Biochemist: Let's start with a phenylalanine that lies on a strand of the target and meets several binder side chains at once. The target is a LEA-2 subgroup domain-containing protein from the fabids, a late embryogenesis abundant protein.
Target sequence: MLITIENRNYGSFKYKNSTAYVHYRNSVVAEVPIEGELVPARGKINMTTSVDLKAETMISNPNFMADVTSGSLNMTSTASLHGKVSLLKIFKFPATAFSMCNISFFILTKSIDSKCTSKIKL
The binder is a 63-residue minibinder made of three helices.
Starting binder sequence: DNKLKQKLKGKKPSEYAHILITIAVLIQAAQQIEDEELRERLLDTAFDFFEDVAEAAAEEEEQ

Modelled complex:
């Protein structure tokens, strides 16, 4: 799976190996390995990763069929990238890039609702 | 105009990635549903979601 990591800051961001997770009713249903890399200032990188989909965990959840038949299903996707921001090649600060989306699928009306939060903690 | 595609415009690249991964999980889970009629309906809907989100993501990169 190809993913894109974008850095909109004026400093470059170098982060460690990490894993993003998808949760369904408090169970992990996907793991996305993210190899540590350097994202240039005001730039982006692409990476190919192996997404580990744990759909058996989702379908074995006793609420799964109820969610499908009721016509709505919710998942939460989170990623935390821990690293350092480098400004002008002189200033280096520890920073965490956090991203989270709460995603609801409405199967009967064929719509998606997403509420996402992104922040960088210096 | 697809109302879903209109709702998907203007999102950050990371938001599209989050949504696409969740759709991928939905597709794989739907493939394991034993009820053939329900399985096919859910798969059709999930593939439509995937196409709409992927198209919205590609349009945002071109702007």
């Amino acid at each position: 799976m190809l993913i894109t990591i974008e850095n909109r800051n004026y400093g470059s961001f170098k982060y460690k190996n990490s894993t993003a997770y998808v949760h369904y009713r408090n169970s992990v249903v996907a793991e996305v390995p993210i190899e540590g890399e350097l994202v240039p200032a005001r730039g982006k990188i692409n990476m190919t990763t192996s997404v580990d989909l744990k759909a058996e965990t989702m379908i074995s959840n006793p609420n799964f069929m109820a969610d499908v038949t009721s016509g709505s299903l919710n998942m939460t996707s989170t990623a935390s990238l821990h690293g350092k921001v480098s400004l002008l090649k002189i200033f280096k600060f520890p920073a965490t890039a956090f991203s989270m989306c709460n995603i609801s699928f409405f199967i009967l009306t064929k719509s998606i609702d997403s509420k996402c939060t992104s922040k960088i903690k210096l | 105009d697809n109302k879903l595609k209109q709702k998907l415009k203007g999102k950050k690249p990371s938001e599209y990635a989050h949504i696409l991964i969740t759709i991928a999980v939905l597709i794989q889970a739907a493939q394991q549903i034993e009820d053939e009629e329900l399985r096919e309906r859910l798969l059709d809907t999930a593939f439509d979601f995937f196409e709409d989100v992927a198209e919205a993501a590609a349009e945002e990169e071109e702007q």
The phenylalanine is target Phe105. What surrounds it?

Structural biologist: In the starting model, binder Thr22, Ile23 and Leu26 from helix 2 and Phe49 from helix 3 all pack against it. Nearby, binder His18 hydrogen-bonds to target Ser77 and Ser99, and binder Asp48 forms a salt bridge with target Lys110. Everything here is computed: the structures are predicted, and a model's interface score, not a laboratory assay, decides each outcome.

Biochemist: Evaluate how K11Q/P13I/A29V/F49Y affects this binder compared with the parent sequence, which for now is the starting design.

Structural biologist: It probably underperforms the parent sequence, by a large predicted margin. Lys11, in the loop before helix 2, hydrogen-bonds to target Ser114; Gln11 turns to target Asn7 instead. Ile13 gains target Ile34 and Ala79, Val29 keeps Met58 and Phe64, and Tyr49 keeps the contacts of Phe49 while adding a hydrogen bond to the backbone of target Phe106. Yet the whole pose shifts, and binder Leu4 loses target Ser111 and Ile112. The new local contacts may not repay that shift, but four substitutions together leave no single culprit. The parent sequence stands.

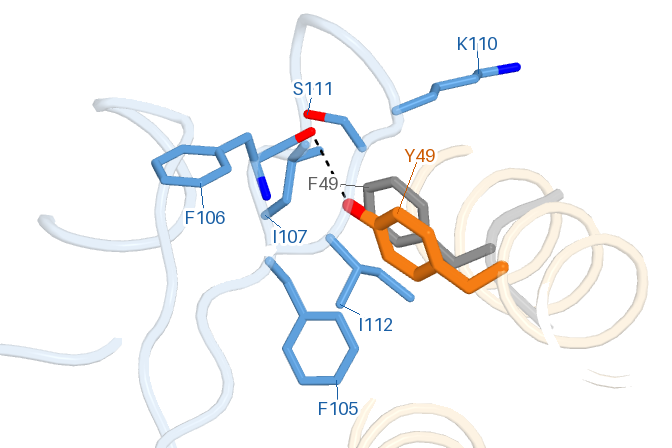
Close-up of F49Y, with the old side chain gray, the new one orange, and target residues Phe105, Phe106, Ile107, Lys110, Ser111 and Ile112 blue. These views use one predicted model apiece and draw its polar contacts as dashes; only those that persist from model to model count as bonds in the text.

Biochemist: What's the verdict on I23Q, in the middle of helix 2?

Structural biologist: Unfavourable, with much weaker predicted binding. Ile23 packs on target Phe105. The model cannot place the Gln23 variant reliably, so its contacts can't be read. A likely reason is polarity: an amide is a poor substitute for a greasy side chain against an aromatic ring. The substitution is dropped.

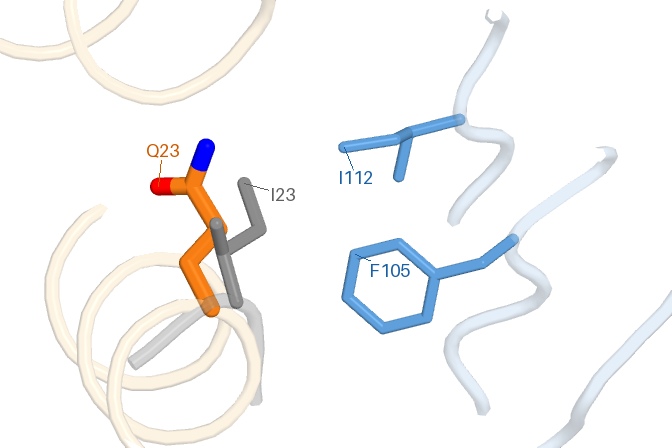
Close-up of I23Q, with target residues Phe105 and Ile112 drawn.

Biochemist: True or false: relative to the parent sequence, H18F/L20G/I33M/D48Y would favor binding to the target.

Structural biologist: False; it is predicted to disfavor binding. His18 gives up its hydrogen bonds to target Ser77 and Ser99 when it becomes Phe, which packs on Ala20 and Ser77 of the target. Leu20 has little contact to lose. Met33 keeps target Phe64 and adds Met65, while Tyr48 still lies against target Lys110 but without the salt bridge. Lost polar and charged pairing may explain the result, though the set can't be separated. The parent sequence is unchanged.

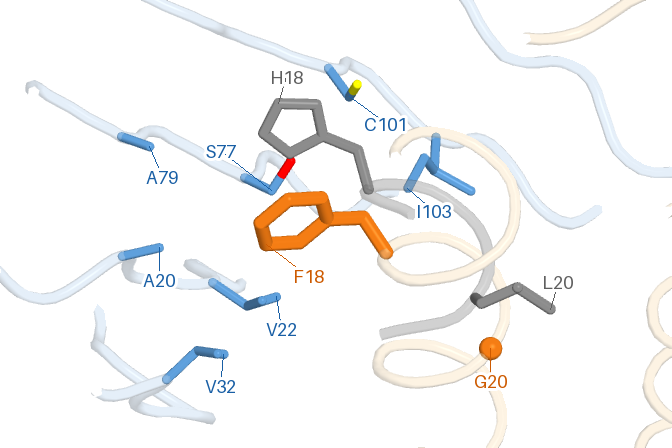
Close-up of H18F and L20G, with target residues Ala20, Val22, Val32, Ser77, Ala79, Cys101 and Ile103 drawn.

Biochemist: Should L26R, one helical turn beyond Ile23, be considered a gain-of-binding variant?

Structural biologist: No, it is predicted to lose binding, and heavily. Leu26 packs on target Phe105, and the Arg26 variant has no trustworthy docked position. The probable problem is a long, charged side chain where the target offers mostly hydrophobic surface. Leu26 stays.

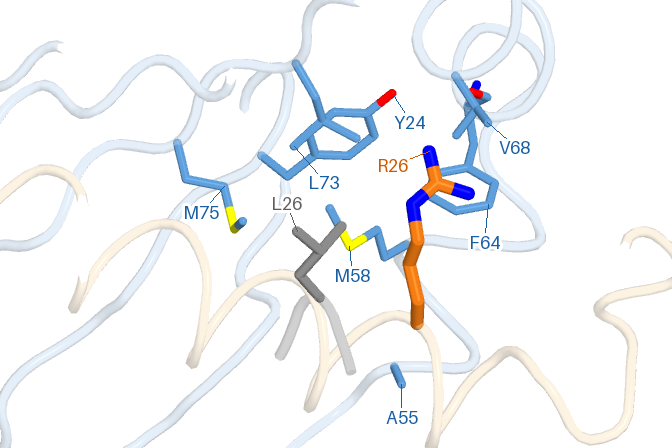
Close-up of L26R, with the variant laid onto the earlier design's pose and target residues Tyr24, Ala55, Met58, Phe64, Val68, Leu73 and Met75 drawn.

Biochemist: Evaluate how F50Y, in helix 3, affects the binder compared with the parent sequence.

Structural biologist: It probably outperforms the parent sequence. The contacts don't say why: neither Phe50 nor Tyr50 touches the target steadily, and the salt bridge from binder Asp48 to target Lys110 is even absent from this model. The added hydroxyl may suit a position away from the interface, but that is only a guess. Tyr50 is carried forward into a new parent sequence.

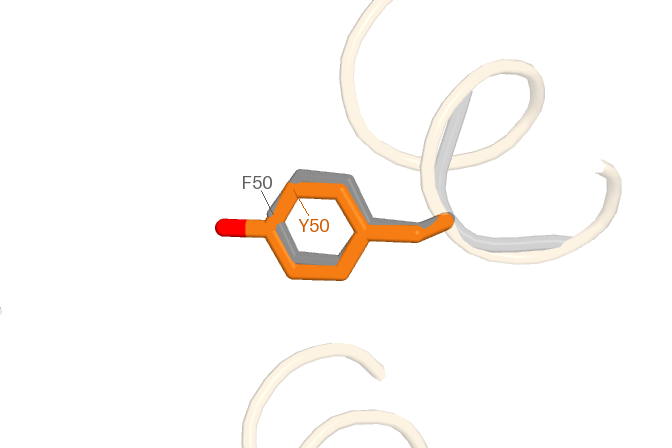
Close-up of F50Y, where no target residue is close enough to be drawn.

Biochemist: With Tyr50 in place, what's the verdict on I21P in helix 2?

Structural biologist: Unfavourable, with weaker predicted binding. Ile21 packs on target Met1, Val22 and Val32; Pro21 keeps Met1 and Val32 but loses Val22. Proline fits poorly inside a helix, so strain on helix 2 is a plausible cause. Some neighbours gain contacts, such as binder Val25 with target Ala55 and Met58, without rescuing the prediction. Ile21 remains.

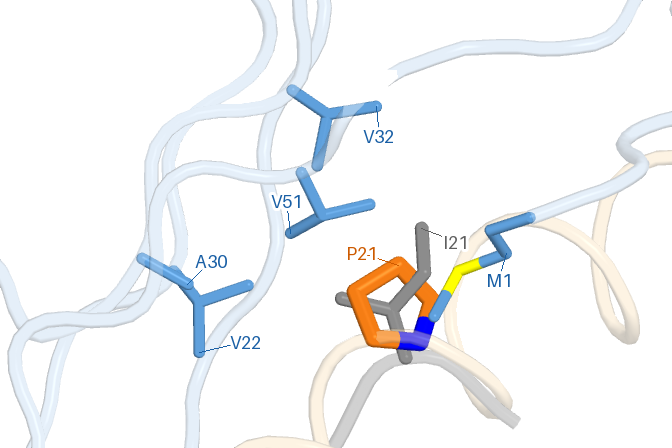
Close-up of I21P, with target residues Met1, Val22, Ala30, Val32 and Val51 drawn.

Biochemist: True or false: relative to the parent sequence, L42P in helix 3 would favor binding.

Structural biologist: False; the prediction is weaker binding. Leu42 bridges target Val68 and Ile107, whereas Pro42 reaches only Val68. Binder Arg41 picks up Ile107, but binder Leu38 swaps Val68 for Met65. Again, proline within a helix is the likely liability, along with its smaller reach. Leu42 is retained.

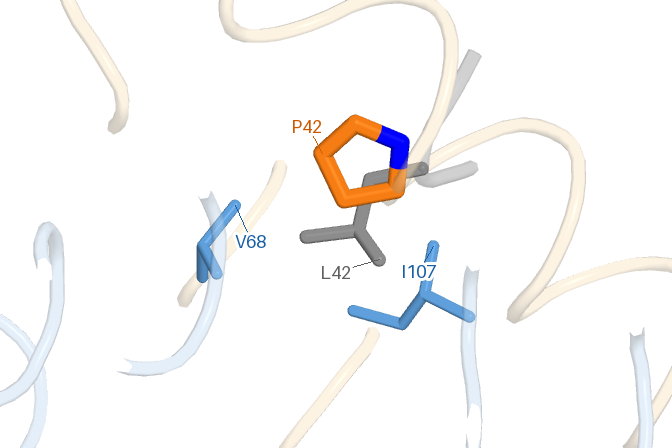
Close-up of L42P, with target residues Val68 and Ile107 drawn.

Biochemist: Should L38I, one turn earlier in helix 3, be considered a gain-of-binding variant?

Structural biologist: No, predicted binding is about neutral. Leu38 packs on target Val68, and Ile38 packs on target Met65 instead. One hydrophobic contact replaces another, made by a side chain of the same size and polarity, which may be why little changes. The parent sequence keeps Leu38.

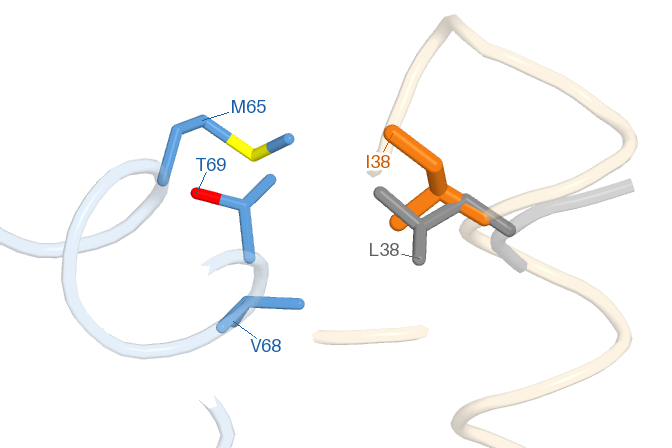
Close-up of L38I, with target residues Met65, Val68 and Thr69 drawn.

Biochemist: Evaluate how L26I, a much gentler change than arginine, compares with the parent sequence.

Structural biologist: It probably underperforms the parent sequence. That is surprising from the contacts alone: Ile26 keeps target Phe105 and adds Leu73 and Met75. Binder Gln28, however, loses its hydrogen bond to the backbone of target Ala55. The branched side chain may settle less well here, but the contacts don't settle the matter. Leu26 stays.

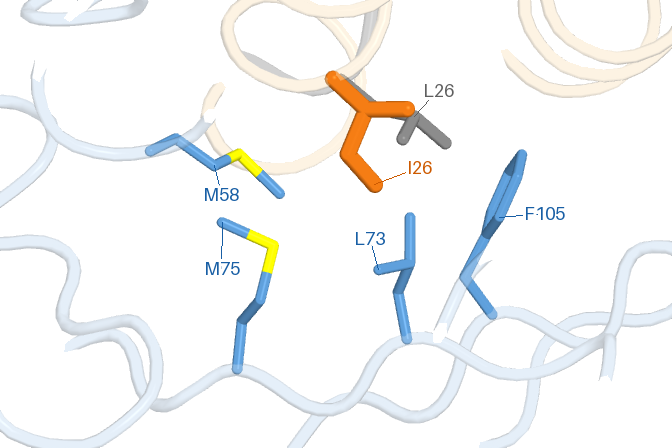
Close-up of L26I, with target residues Met58, Leu73, Met75 and Phe105 drawn.

Biochemist: What's the verdict on E15L/L20W/T22I/I23W, all in helix 2?

Structural biologist: Unfavourable, with far weaker predicted binding. In the parent sequence, Glu15 packs on target Cys101 and Cys116 and hydrogen-bonds to Ser114, Thr22 touches Val22, Met75, Ile103 and Phe105, and Ile23 packs on Phe105. The variant's placement is too uncertain to read new contacts. Added bulk may crowd the site, but the four changes can't be untangled. None is kept.

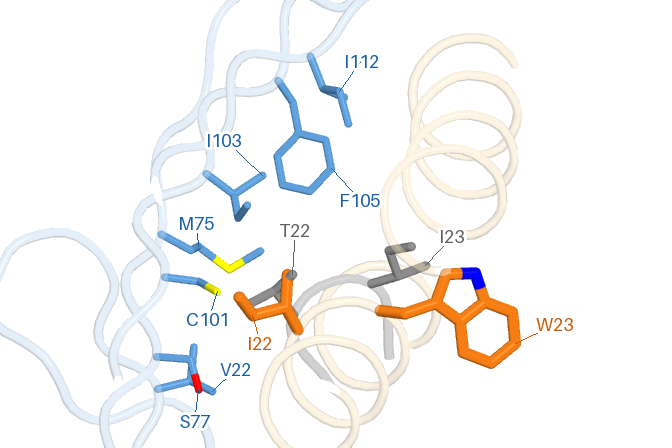
Close-up of T22I and I23W, with target residues Val22, Met75, Ser77, Cys101, Ile103, Phe105 and Ile112 drawn.

Biochemist: True or false: relative to the parent sequence, T22S/V25M/Q28E/E61A would favor binding.

Structural biologist: True, as a prediction. Ser22 holds target Met75 and Phe105 but drops Val22 and Ile103. Met25 keeps Val29 and Met75 and adds Leu53, Ala55 and Met58. Glu28 still packs on Leu53 and Ala55 without the backbone hydrogen bond, and residue 61 has almost no target contact either way. Methionine's longer side chain could account for the broader packing, but the gain belongs to the group. All four join Tyr50 in the new parent sequence.

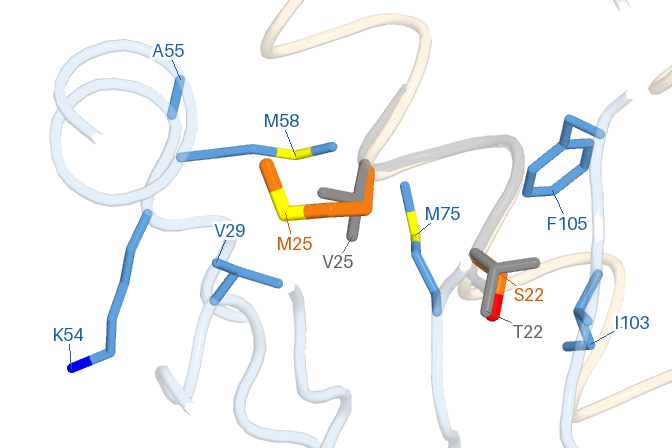
Close-up of V25M and T22S, with target residues Val29, Lys54, Ala55, Met58, Met75, Ile103 and Phe105 drawn.

Biochemist: Should E15F/H18L/I19N/L20M be considered a gain-of-binding variant?

Structural biologist: No, it is predicted to lose binding by a wide margin. Before the change, Glu15 packs on target Cys101 and Cys116, His18 hydrogen-bonds to Ser77 and Ser99, and Ile19 packs on Ile103 and Ser114. Afterwards the model gives no dependable pose. Swapping polar for greasy at 18 and greasy for polar at 19 plausibly mismatches the surface, but no single change can be blamed. The parent sequence holds.

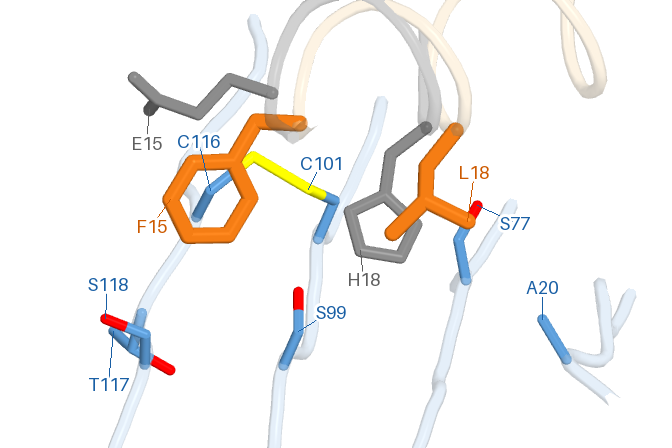
Close-up of H18L and E15F, with target residues Ala20, Ser77, Ser99, Cys101, Cys116, Thr117 and Ser118 drawn.

Biochemist: Evaluate how I21P compares with the parent sequence now that Ser22 and Met25 are its neighbours.

Structural biologist: It probably underperforms, this time by a large predicted margin. Both Ile21 and Pro21 pack on target Met1 and Val32, so direct contact isn't the explanation. Elsewhere, binder Lys7 loses its hydrogen bond to the backbone of target Ile112, and Glu15 loses Cys101. A disturbed helix remains the reasonable inference. Ile21 is kept.

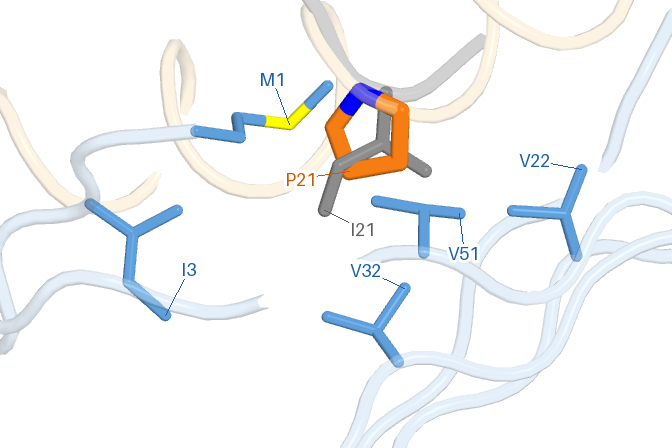
Close-up of I21P in the updated parent sequence, with target residues Met1, Ile3, Val22, Val32 and Val51 drawn.

Biochemist: What's the verdict on A54S, in helix 3?

Structural biologist: Favourable: predicted binding improves. Neither Ala54 nor Ser54 has a steady target contact, so the interface offers no explanation. Any benefit is presumably indirect, perhaps from a small polar group suiting that position. Ser54 is carried forward.

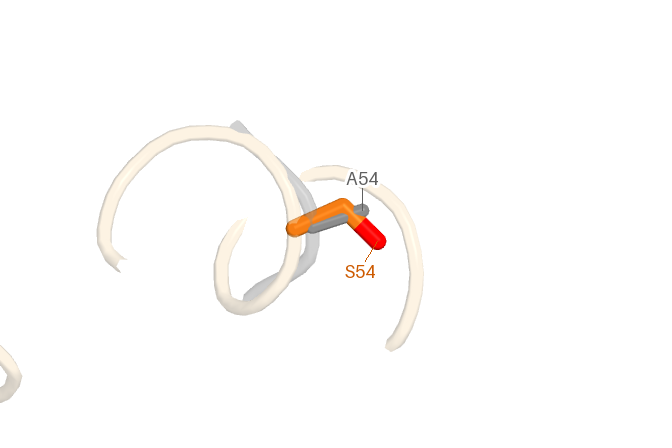
Close-up of A54S, where no target residue is close enough to be drawn.

Biochemist: True or false: relative to the parent sequence, K11R/I23T/E28I/F49Y would favor binding.

Structural biologist: False; it is predicted to disfavor binding strongly. Yet much of the contact map survives. Arg11 keeps the hydrogen bond to target Ser114, Thr23 still touches Phe105, and Tyr49 retains its packing and hydrogen-bonds to the backbone of Phe106 and Ser111. Ile28 keeps Leu53 but loses Ala55. Thr23 offers less greasy surface to Phe105, which may contribute, but the group can't be divided. The parent sequence is unchanged.

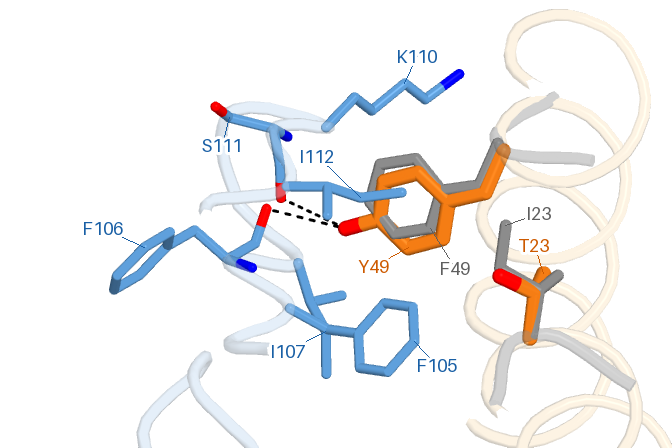
Close-up of F49Y and I23T, with target residues Phe105, Phe106, Ile107, Lys110, Ser111 and Ile112 drawn.

Biochemist: Should T45V, in helix 3, be considered a gain-of-binding variant?

Structural biologist: No, predicted binding is about neutral. Thr45 packs on target Ile107; Val45 does too and adds Lys110. The two side chains are similar in size, which may explain the small effect. Thr45 stays.

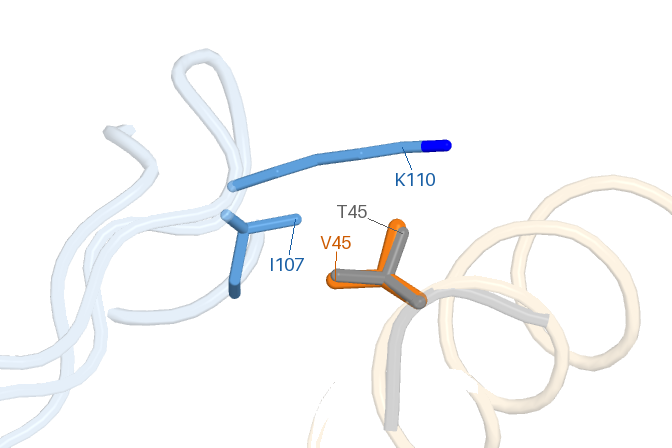
Close-up of T45V, with target residues Ile107 and Lys110 drawn.

Biochemist: Which sequence is the overall best, then?

Structural biologist: The one carrying F50Y, T22S/V25M/Q28E/E61A and A54S, predicted to be far better than the start.
Best binder sequence: DNKLKQKLKGKKPSEYAHILISIAMLIEAAQQIEDEELRERLLDTAFDFYEDVSEAAAEEAEQ

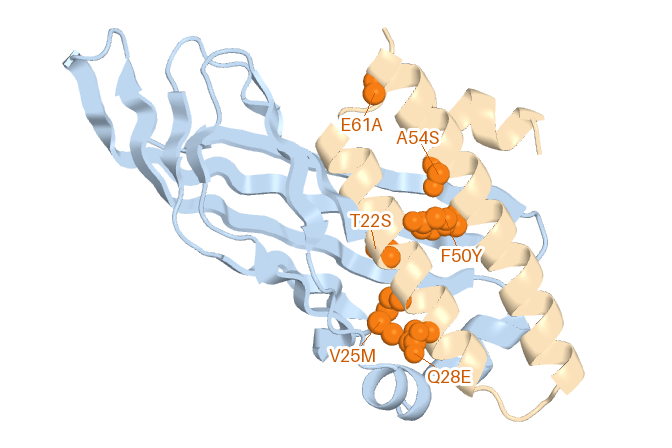
The whole final complex, with the target pale blue, the binder pale orange, and the side chains that differ from the start shown as orange spheres.

Biochemist: What does this target want from a binder?

Structural biologist: The predictions favor a greasy helix 2 against target Phe105. Leucine is the best residue tried at 26, where both arginine and isoleucine lose. Isoleucine is favored at 23: glutamine fails alone, while threonine and tryptophan fail only within groups. Keep proline out of 21 and 42. Positions 38 and 45 tolerate a similar-sized swap.

Around that core, polar partners matter in the model: His18 with target Ser77 and Ser99, Lys11 with Ser114, Lys7 with Asp113, and Asp48 with Lys110, though that last bridge comes and goes between models. Groups that replace His18 fare worse, but no trial isolates it. Phe49 packs broadly, and tyrosine there appears only in losing groups, so its own effect is unknown. Met25 makes broad contacts within a winning group, which makes it promising rather than proven. Finally, Tyr50 and Ser54 are favored without touching the target, so positions outside the interface deserve testing too.